Designing a nanobody against the regulatory protein MerR

The target is the regulatory protein MerR from Actinomycetes: MTIRYLPVHQPRRRIGHDEFARRSGIHPDLLRRFVALGLLRASRDADGRLWFPPGEIATMARMERLRRGLSLNYAALGLVIELLDRIAELEGALRRRRHADPRPHDAGRSA

The starting nanobody, numbered sequentially along its chain: QLQLVESGGGLVQAGGSMRLSCAASGTITNYAMGWHRQAPGKQRELVARIGNYLTYYDDSVKGRFTISRDNTKNTVYLQMNSLKVEDTAVYYCAALERIILYSGGPPRDYWGQGTQVTVSS

Modelled complex:
């Protein structure tokens, strides 16, 4: 791993629950459900209030495009995303095994 | 940067039980969490994995091990029952960040330092 692009900038501030709802266009009650389902990243403060990373607005937009494009309900969306992440993980593991082992190696899979 | 710390390892007799814990430094809800193990001279292998919808067990541990998560405590557990000598290994907690929605780059993962489990006959 090399040095990533780490500019000397002020960290973007986290977005509160109400601001996130306004900017994303998602009903505030649904945001709590999305966090509980693992669809959105959030942190909680001492009072239990939700705070979102600034980039999570874009994440929400991408999820909505996928949901609409495949006509999914939100439970199905979560499952589809989890499956896609698992596929990416397995493909990465297979690539690492092939580069570590000489061909033609037909080793078992790892995850 | 998520940090993971395993605990609960040690020495146990074959047939016994042990519970491993993995404490995360932050919220784990959006991660797929897992336990991997590495026996001496062997490659690290996935033991169990838990997402929000799917749970996976390696065939060698099905029916004996149970993975669970408590998102409110940012903790993942591995209950290991009916332990066998071949379960002896260093056990690692892992978190796989959900990245398919962010970029398309390779998956990022985070690992703990590991905890030794030794099963004596």
């Amino acid at each position: 791993m090399t040095i990533r692009y780490l500019p000397v900038h002020q960290p973007r501030r986290r977005i509160g629950h109400d601001e996130f709802a306004r900017r994303s266009g998602i009903h505030p009650d649904l945001l709590r459900r999305f966090v509980a389902l693992g669809l959105l990243r959030a942190s909680r403060d001492a009072d239990g209030r939700l705070w979102f990373p600034p980039g999570e607005i874009a994440t929400m937009a991408r999820m909505e495009r996928l949901r609409r494009g495949l006509s999914l309900n939100y439970a199905a969306l979560g499952l589809v995303i989890e499956l896609l992440d698992r596929i990416a993980e397995l493909e990465g593991a297979l690539r690492r095994r092939r580069h570590a082992d000489p061909r033609p190696h037909d080793a078992g899979r790892s995850a | 940067q998520l940090q993971l710390v395993e605990s609960g390892g040690g020495l146990v007799q074959a047939g016994g039980s042990m519970r491993l814990s993995c404490a995360a430094s932050g919220t784990i809800t959006n991660y797929a969490m897992g336990w991997h193990r590495q026996a001496p001279g062997k490659q690290r292998e996935l033991v169990a994995r838990i997402g929000n919808y799917l749970t996976y067990y390696d065939d060698s541990v099905k029916g004996r091990f149970t993975i669970s998560r408590d998102n409110t405590k940012n903790t993942v557990y591995l209950q290991m029952n009916s332990l066998k000598v071949e379960d002896t290994a260093v056990y690692y907690c892992a978190a796989l960040e959900r990245i398919i929605l962010y970029s398309g780059g390779p998956p990022r993962d985070y690992w703990g330092q590991g905890t030794q489990v030794t099963v004596s006959s």

All structures and effects on binding described here are computed predictions, untested by experiment.

Round 1. In the binder, T29S/L54F/R98Y changes Leu54, which lies against target Leu79, Glu82 and Leu83, and two residues that only graze the target. After these replacements, the binder shows a predicted loss in affinity. No reliable pose emerges, so the cause stays open.

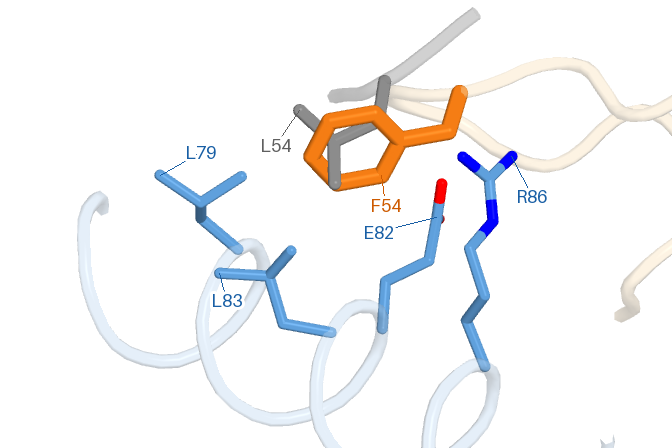
L54F near target Leu79, Glu82 and Leu83, with the old side chain gray, the new one orange and target residues blue. Here and below, any dashes link polar atoms that lie close in one sampled model; only those that persist from model to model count as bonds in the text.

Round 2. Y53R/I100N/P107L alters Tyr53, resting on target Gly78, Leu79 and Glu82; Ile100, on target Leu84 and Asp85; and Pro107, which has no lasting contact. With this variant, the nanobody is expected to bind more loosely. Its placement is uncertain, but putting polar groups at two largely nonpolar contacts is a plausible cost.

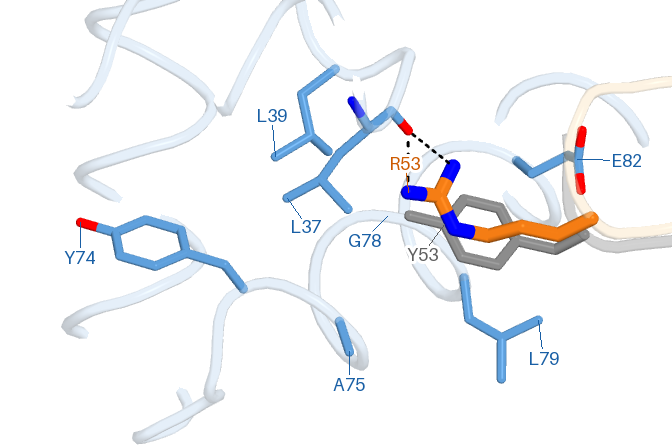
Y53R beside target Gly78, Leu79 and Glu82.

Round 3. N30S shortens a CDR1 residue that leans on target Arg41. Introducing it increases predicted affinity, and the variant becomes the parent sequence. Serine keeps that contact, while binder Tyr53 and Arg98 gain hydrogen bonds to the backbone of target Ala75 and Leu39, respectively. The smaller residue may let the loops settle better.

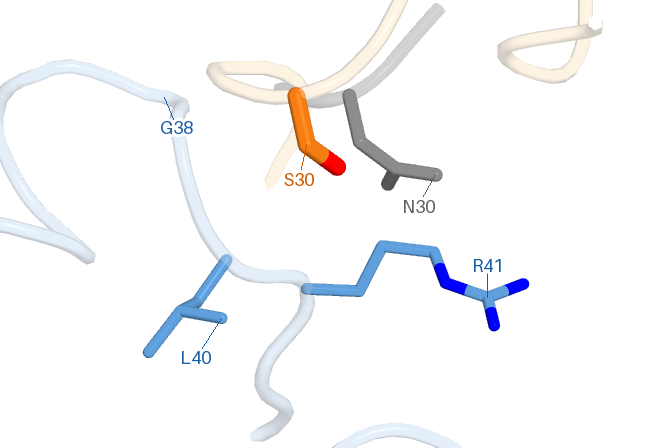
N30S beside target Gly38, Leu40 and Arg41.

Round 4. S30A/G51D/Y102W replaces Ser30 and Tyr102, both against target Arg41, and Gly51, which skims target Glu82. Afterward, the binder shows lower modelled affinity than the parent sequence. The pose moves, Trp102 makes little contact, and Asp51 presses against target Glu82. Repulsion between these carboxylates may contribute, though it is not isolated here.

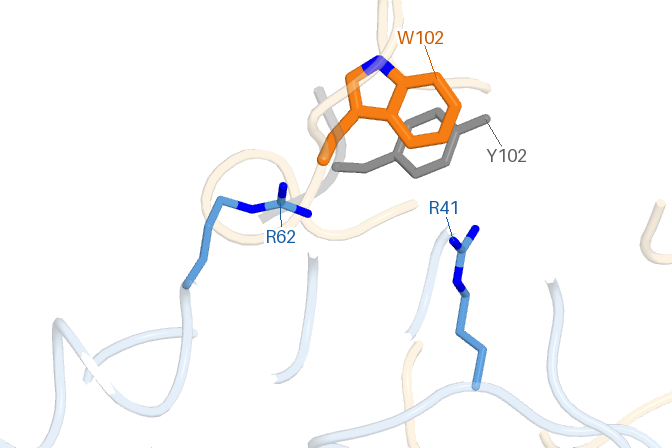
Y102W with target Arg41 and Arg62.

Round 5. Y53F/I99G/Y102A removes the hydroxyl bonded to target Ala75 and the side chains touching target Ala88 and Arg41. With these changes in place, the nanobody is predicted to bind about as before, and the parent sequence stays. Phe53 retains the ring contacts and Gly99 the backbone hydrogen bond to target Asp85, which may be what matters at these positions.

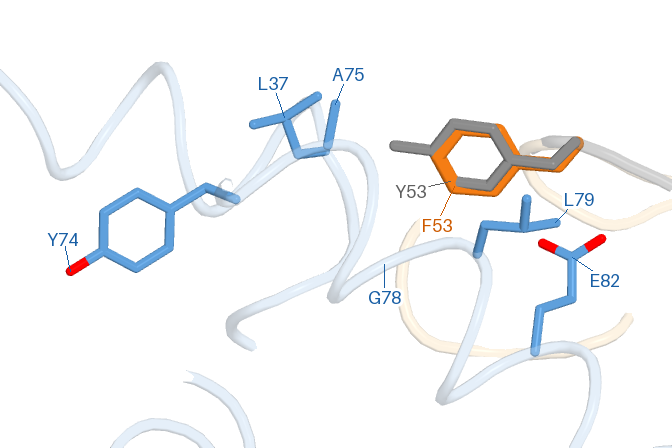
Y53F with target Ala75, Gly78, Leu79 and Glu82.

Round 6. T29I/Y53F/Y56V combines the same hydroxyl removal with replacements at Thr29, on target Gly38, and Tyr56, on target Arg86. Introducing them leaves computed affinity essentially unchanged, and they are not kept. All three new side chains meet the same partners, again suggesting that the hydrogen bond to target Ala75 is dispensable.

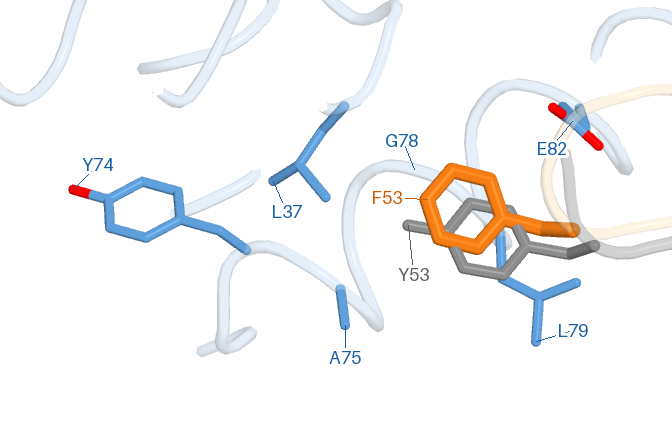
Y53F among target Ala75, Gly78 and Leu79.

Round 7. Y56Q/R98L changes Tyr56, against target Arg86, and Arg98, which hydrogen-bonds to the target backbone at Gly38 and Leu39 and lies along Ile81 and Asp85. After this pair, the binder shows a large predicted loss in affinity. There is no dependable pose; leucine's inability to make those side-chain hydrogen bonds is one possible cause.

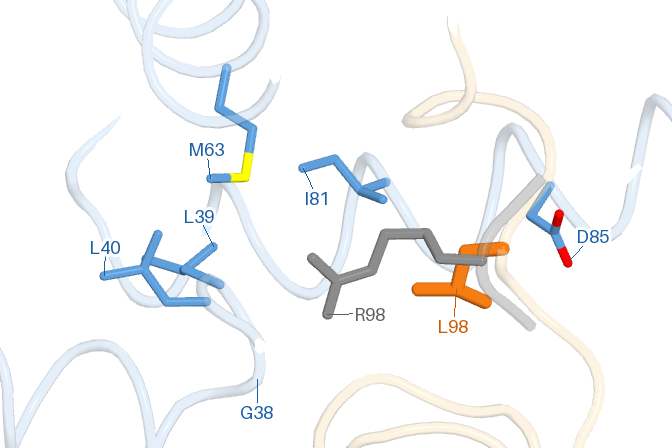
R98L with target Gly38, Leu39, Ile81 and Asp85.

Round 8. G51Y/I99V enlarges Gly51, just within reach of target Glu82, and trims Ile99, which contacts target Asp85 and Ala88. This variant is expected to bind far more loosely. It cannot be placed reliably. Since position 99 tolerated glycine in round 5, crowding by Tyr51 seems the likelier explanation.

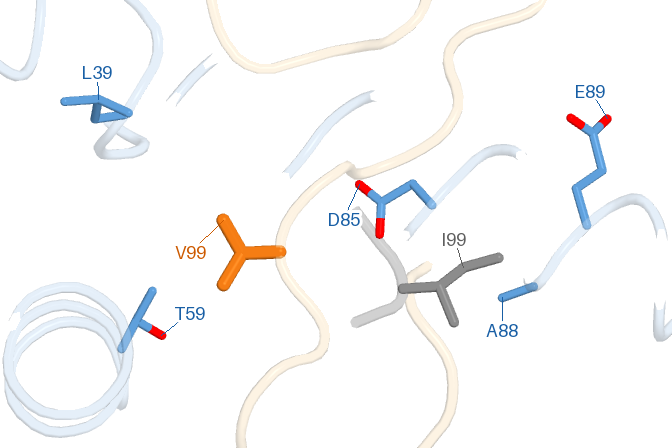
I99V, superimposed on the parent's pose, with target Asp85, Ala88 and Glu89.

Round 9. Y53F/R98P removes two groups that bond to the target backbone, the hydroxyl at Ala75 and the guanidinium at Gly38 and Leu39. Introducing the pair sharply decreases predicted affinity. No clear pose results. Y53F was tolerated twice, so suspicion falls on proline, which both lacks arginine's reach and constrains CDR3.

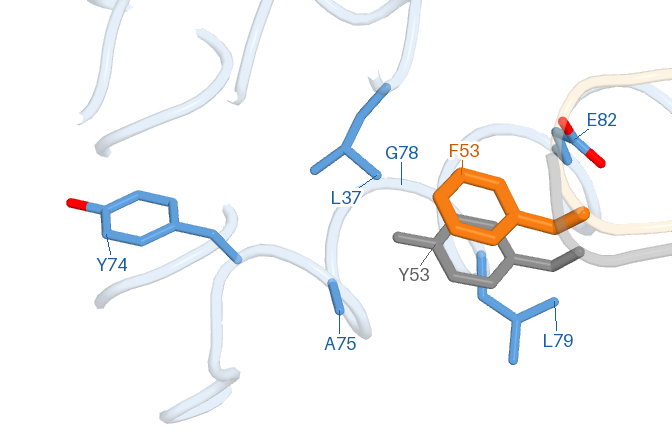
Y53F near target Tyr74, Ala75 and Glu82.

Round 10. Y56W/R98W/S103K replaces Tyr56 on target Arg86, Arg98 at target Gly38 and Leu39, and Ser103, which brushes target Arg62. Afterward, modelled affinity falls far below that of the parent sequence. The geometry is unresolved, but losing Arg98 is the feature shared with rounds 7 and 9.

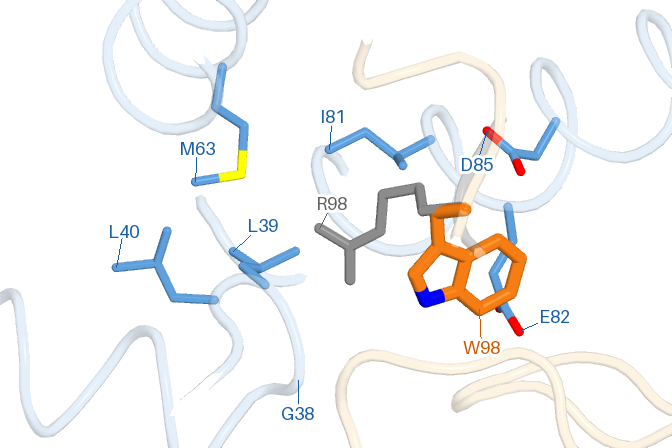
R98W with target Gly38, Leu39, Ile81 and Asp85.

Round 11. S30D/I100N changes Ser30, beside target Arg41, and Ile100, which covers target Leu84 and bonds through its backbone to target Asp85. With both in place, the nanobody is predicted to bind more loosely. Asp30 still meets Arg41, without a salt bridge, while Asn100 loses both partners as the pose moves. Position 100 probably needs a nonpolar side chain, although I100N is never tried alone.

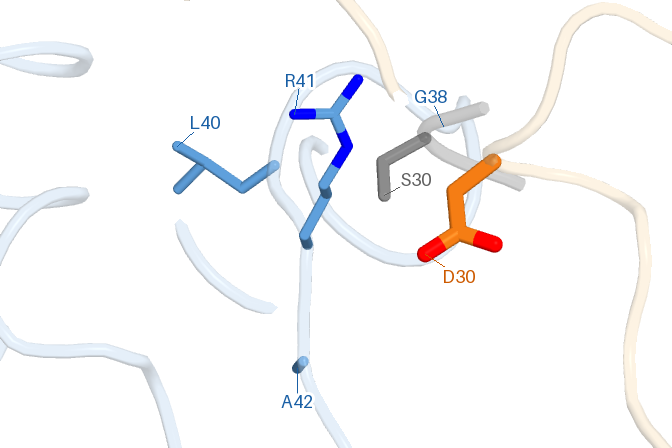
S30D beside target Gly38, Arg41 and Ala42.

Round 12. E97Q/G105D neutralizes Glu97, salt-bridged to target Arg41, and adds an acid at Gly105, which has no steady partner. Introducing the pair increases computed affinity, and both are carried forward. Gln97 hydrogen-bonds to that arginine, Asp105 stays free, and binder Leu101 gains contact with target Arg62. The salt bridge appears unnecessary, but the contacts do not clearly explain the gain.

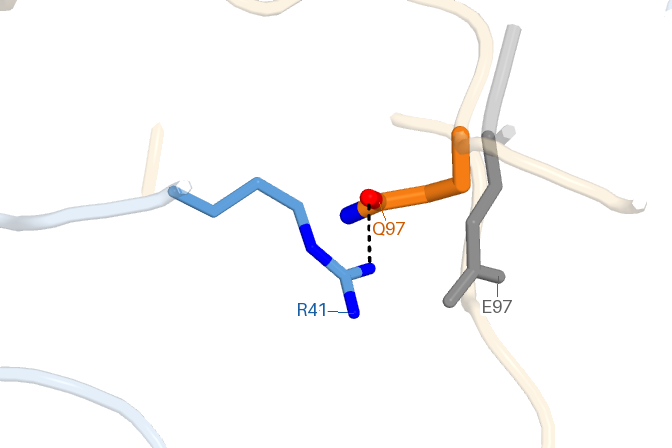
E97Q facing target Arg41.

Round 13. Y102G/S103P/G104P rebuilds a CDR3 stretch where Tyr102 and Ser103 now only skim target Arg62 and Gly104 has no lasting contact. After these replacements, the binder shows a predicted gain in affinity and becomes the parent sequence. Neither proline holds the target, but the pose shifts: binder Arg98 trades target Gly38 and Ile81 for contact with Arg41 and a salt bridge to Glu56. A reshaped, perhaps stiffer loop may be responsible.

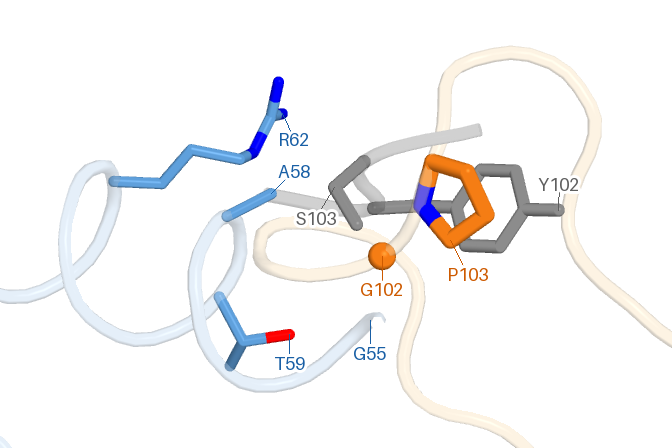
Y102G and S103P near target Thr59 and Arg62.

Round 14. Y31H swaps the CDR1 ring that rests on target Arg41. The variant is expected to bind much as before and is not kept. Histidine scarcely reaches the arginine, so this contact probably contributes little.

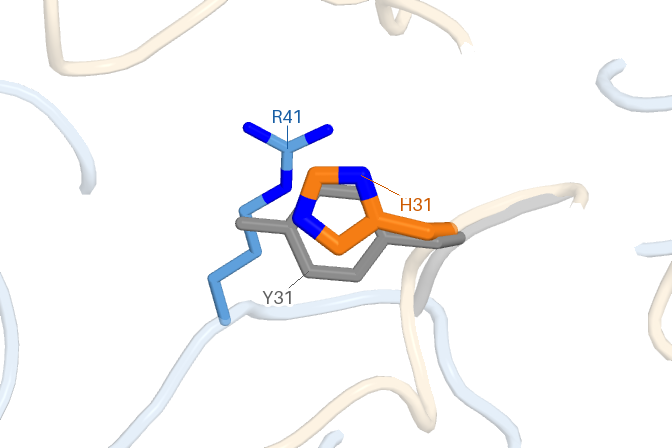
Y31H next to target Arg41.

Round 15. T27N/R98F replaces Thr27, with no stable contact, and Arg98, now against target Arg41 and paired with target Glu56. Introducing them greatly decreases predicted affinity. No trustworthy pose is found, but phenylalanine cannot supply the salt bridge, a likely source of the loss.

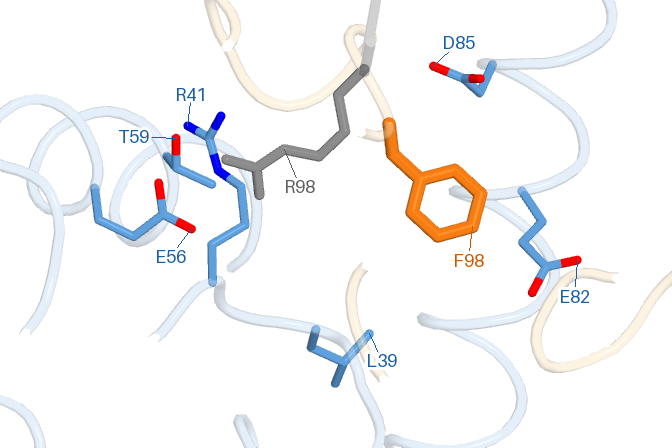
R98F with target Leu39, Arg41 and Glu56.

Round 16. I100W enlarges the residue lying on target Leu84 and Asp85. Afterward, modelled affinity is about level with that of the parent sequence, which is retained. Tryptophan keeps the Leu84 contact and the Asp85 bond and also reaches target Arg62 and Leu66. Packing lost elsewhere, at target Arg41 and Glu89, may offset the added surface.

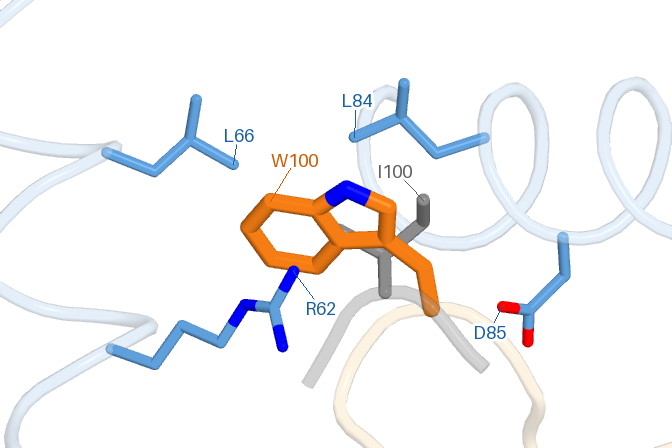
I100W among target Arg62, Leu66, Leu84 and Asp85.

Round 17. R98L alone removes the arginine that touches target Arg41 and pairs with target Glu56. With leucine there, the nanobody is predicted to bind far more loosely. Leu98 rests on target Asp85 in a shifted pose, without the salt bridge. This isolates position 98 and suggests that nonpolar packing cannot replace its polar interactions.

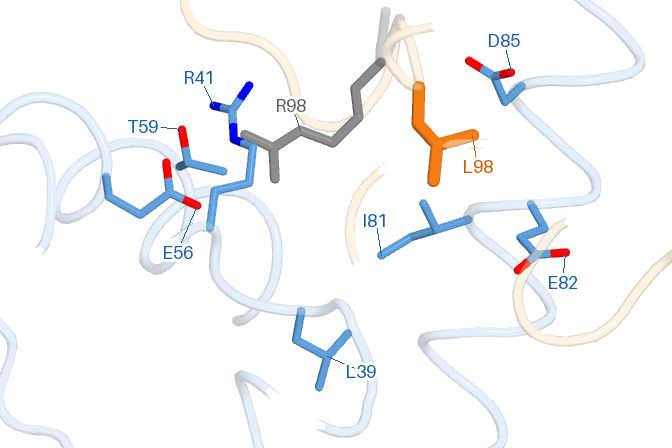
R98L with target Arg41, Glu56 and Asp85.

Round 18. S30G/I100V trims Ser30, on target Gly38 and Arg41, and Ile100, on target Leu84 and Asp85. Introducing both increases predicted affinity, giving a new parent sequence. In the adjusted pose, the Gly30 backbone and binder Gln97 hydrogen-bond to Arg41, while Val100 keeps the Leu84 contact and the Asp85 bond. Smaller residues may allow closer seating, though neither can be credited separately.

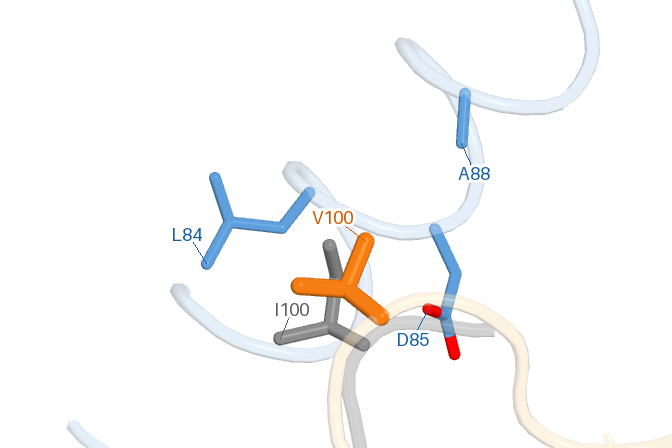
I100V beside target Leu84, Asp85 and Ala88.

Round 19. R98H replaces an arginine that now bonds to the target's Leu39 backbone and Glu56 and runs along its Arg41, Thr59 and Met63. After this replacement, the binder shows a large computed loss in affinity. His98 instead contacts target Ile81 and hydrogen-bonds to Asp85, and binder Gly30 and Leu96 lose their bonds to Arg41. Shorter and mostly neutral, histidine probably cannot do arginine's job.

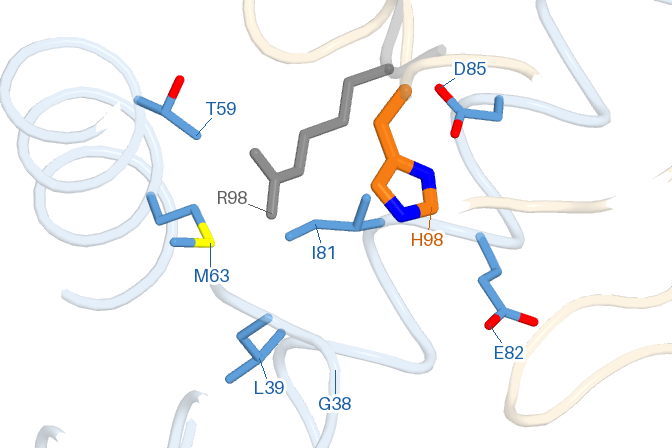
R98H with target Leu39, Thr59, Ile81 and Asp85.

The best design comes from round 18 and carries N30G/E97Q/I100V/Y102G/S103P/G104P/G105D. It is predicted to bind far better than the start, with moderate confidence in the modelled interface.

Its sequence is: QLQLVESGGGLVQAGGSMRLSCAASGTITGYAMGWHRQAPGKQRELVARIGNYLTYYDDSVKGRFTISRDNTKNTVYLQMNSLKVEDTAVYYCAALQRIVLGPPDPPRDYWGQGTQVTVSS

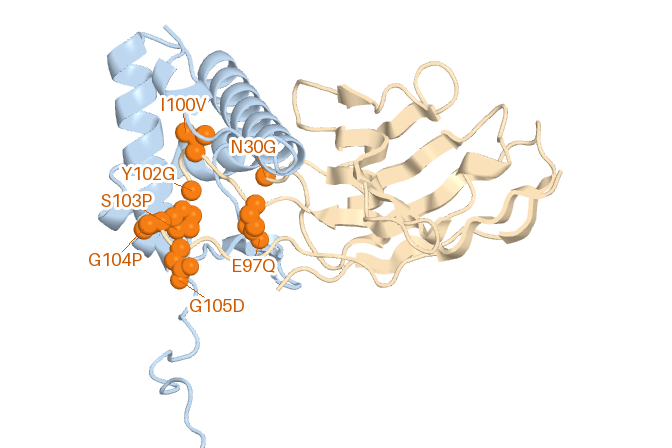
The whole final complex, with the target pale blue, the binder pale orange and side chains that differ from the start as orange spheres.

The predictions favor, above all, arginine at binder position 98, long enough to reach target Glu56 and the Leu39 backbone; every variant lacking it fares worse. Along the target helix, binder Tyr53 and Leu54 supply an aromatic ring and an aliphatic side chain around target Leu79, while the CDR2 backbone bonds to target Glu82 and binder Arg49 pairs with target Glu89. In CDR3, the backbone at 99 and 100 holds target Asp85, and nonpolar residues at 100 and 101 cover target Leu84, Met63 and Ile81.

The models also favor a small residue at binder position 30 beside target Arg41, and accommodate neutral Gln97 and a Gly-Pro-Pro stretch at 102 to 104. On the less direct evidence of combined replacements, they argue against bulk or negative charge at binder position 51 and asparagine at 100.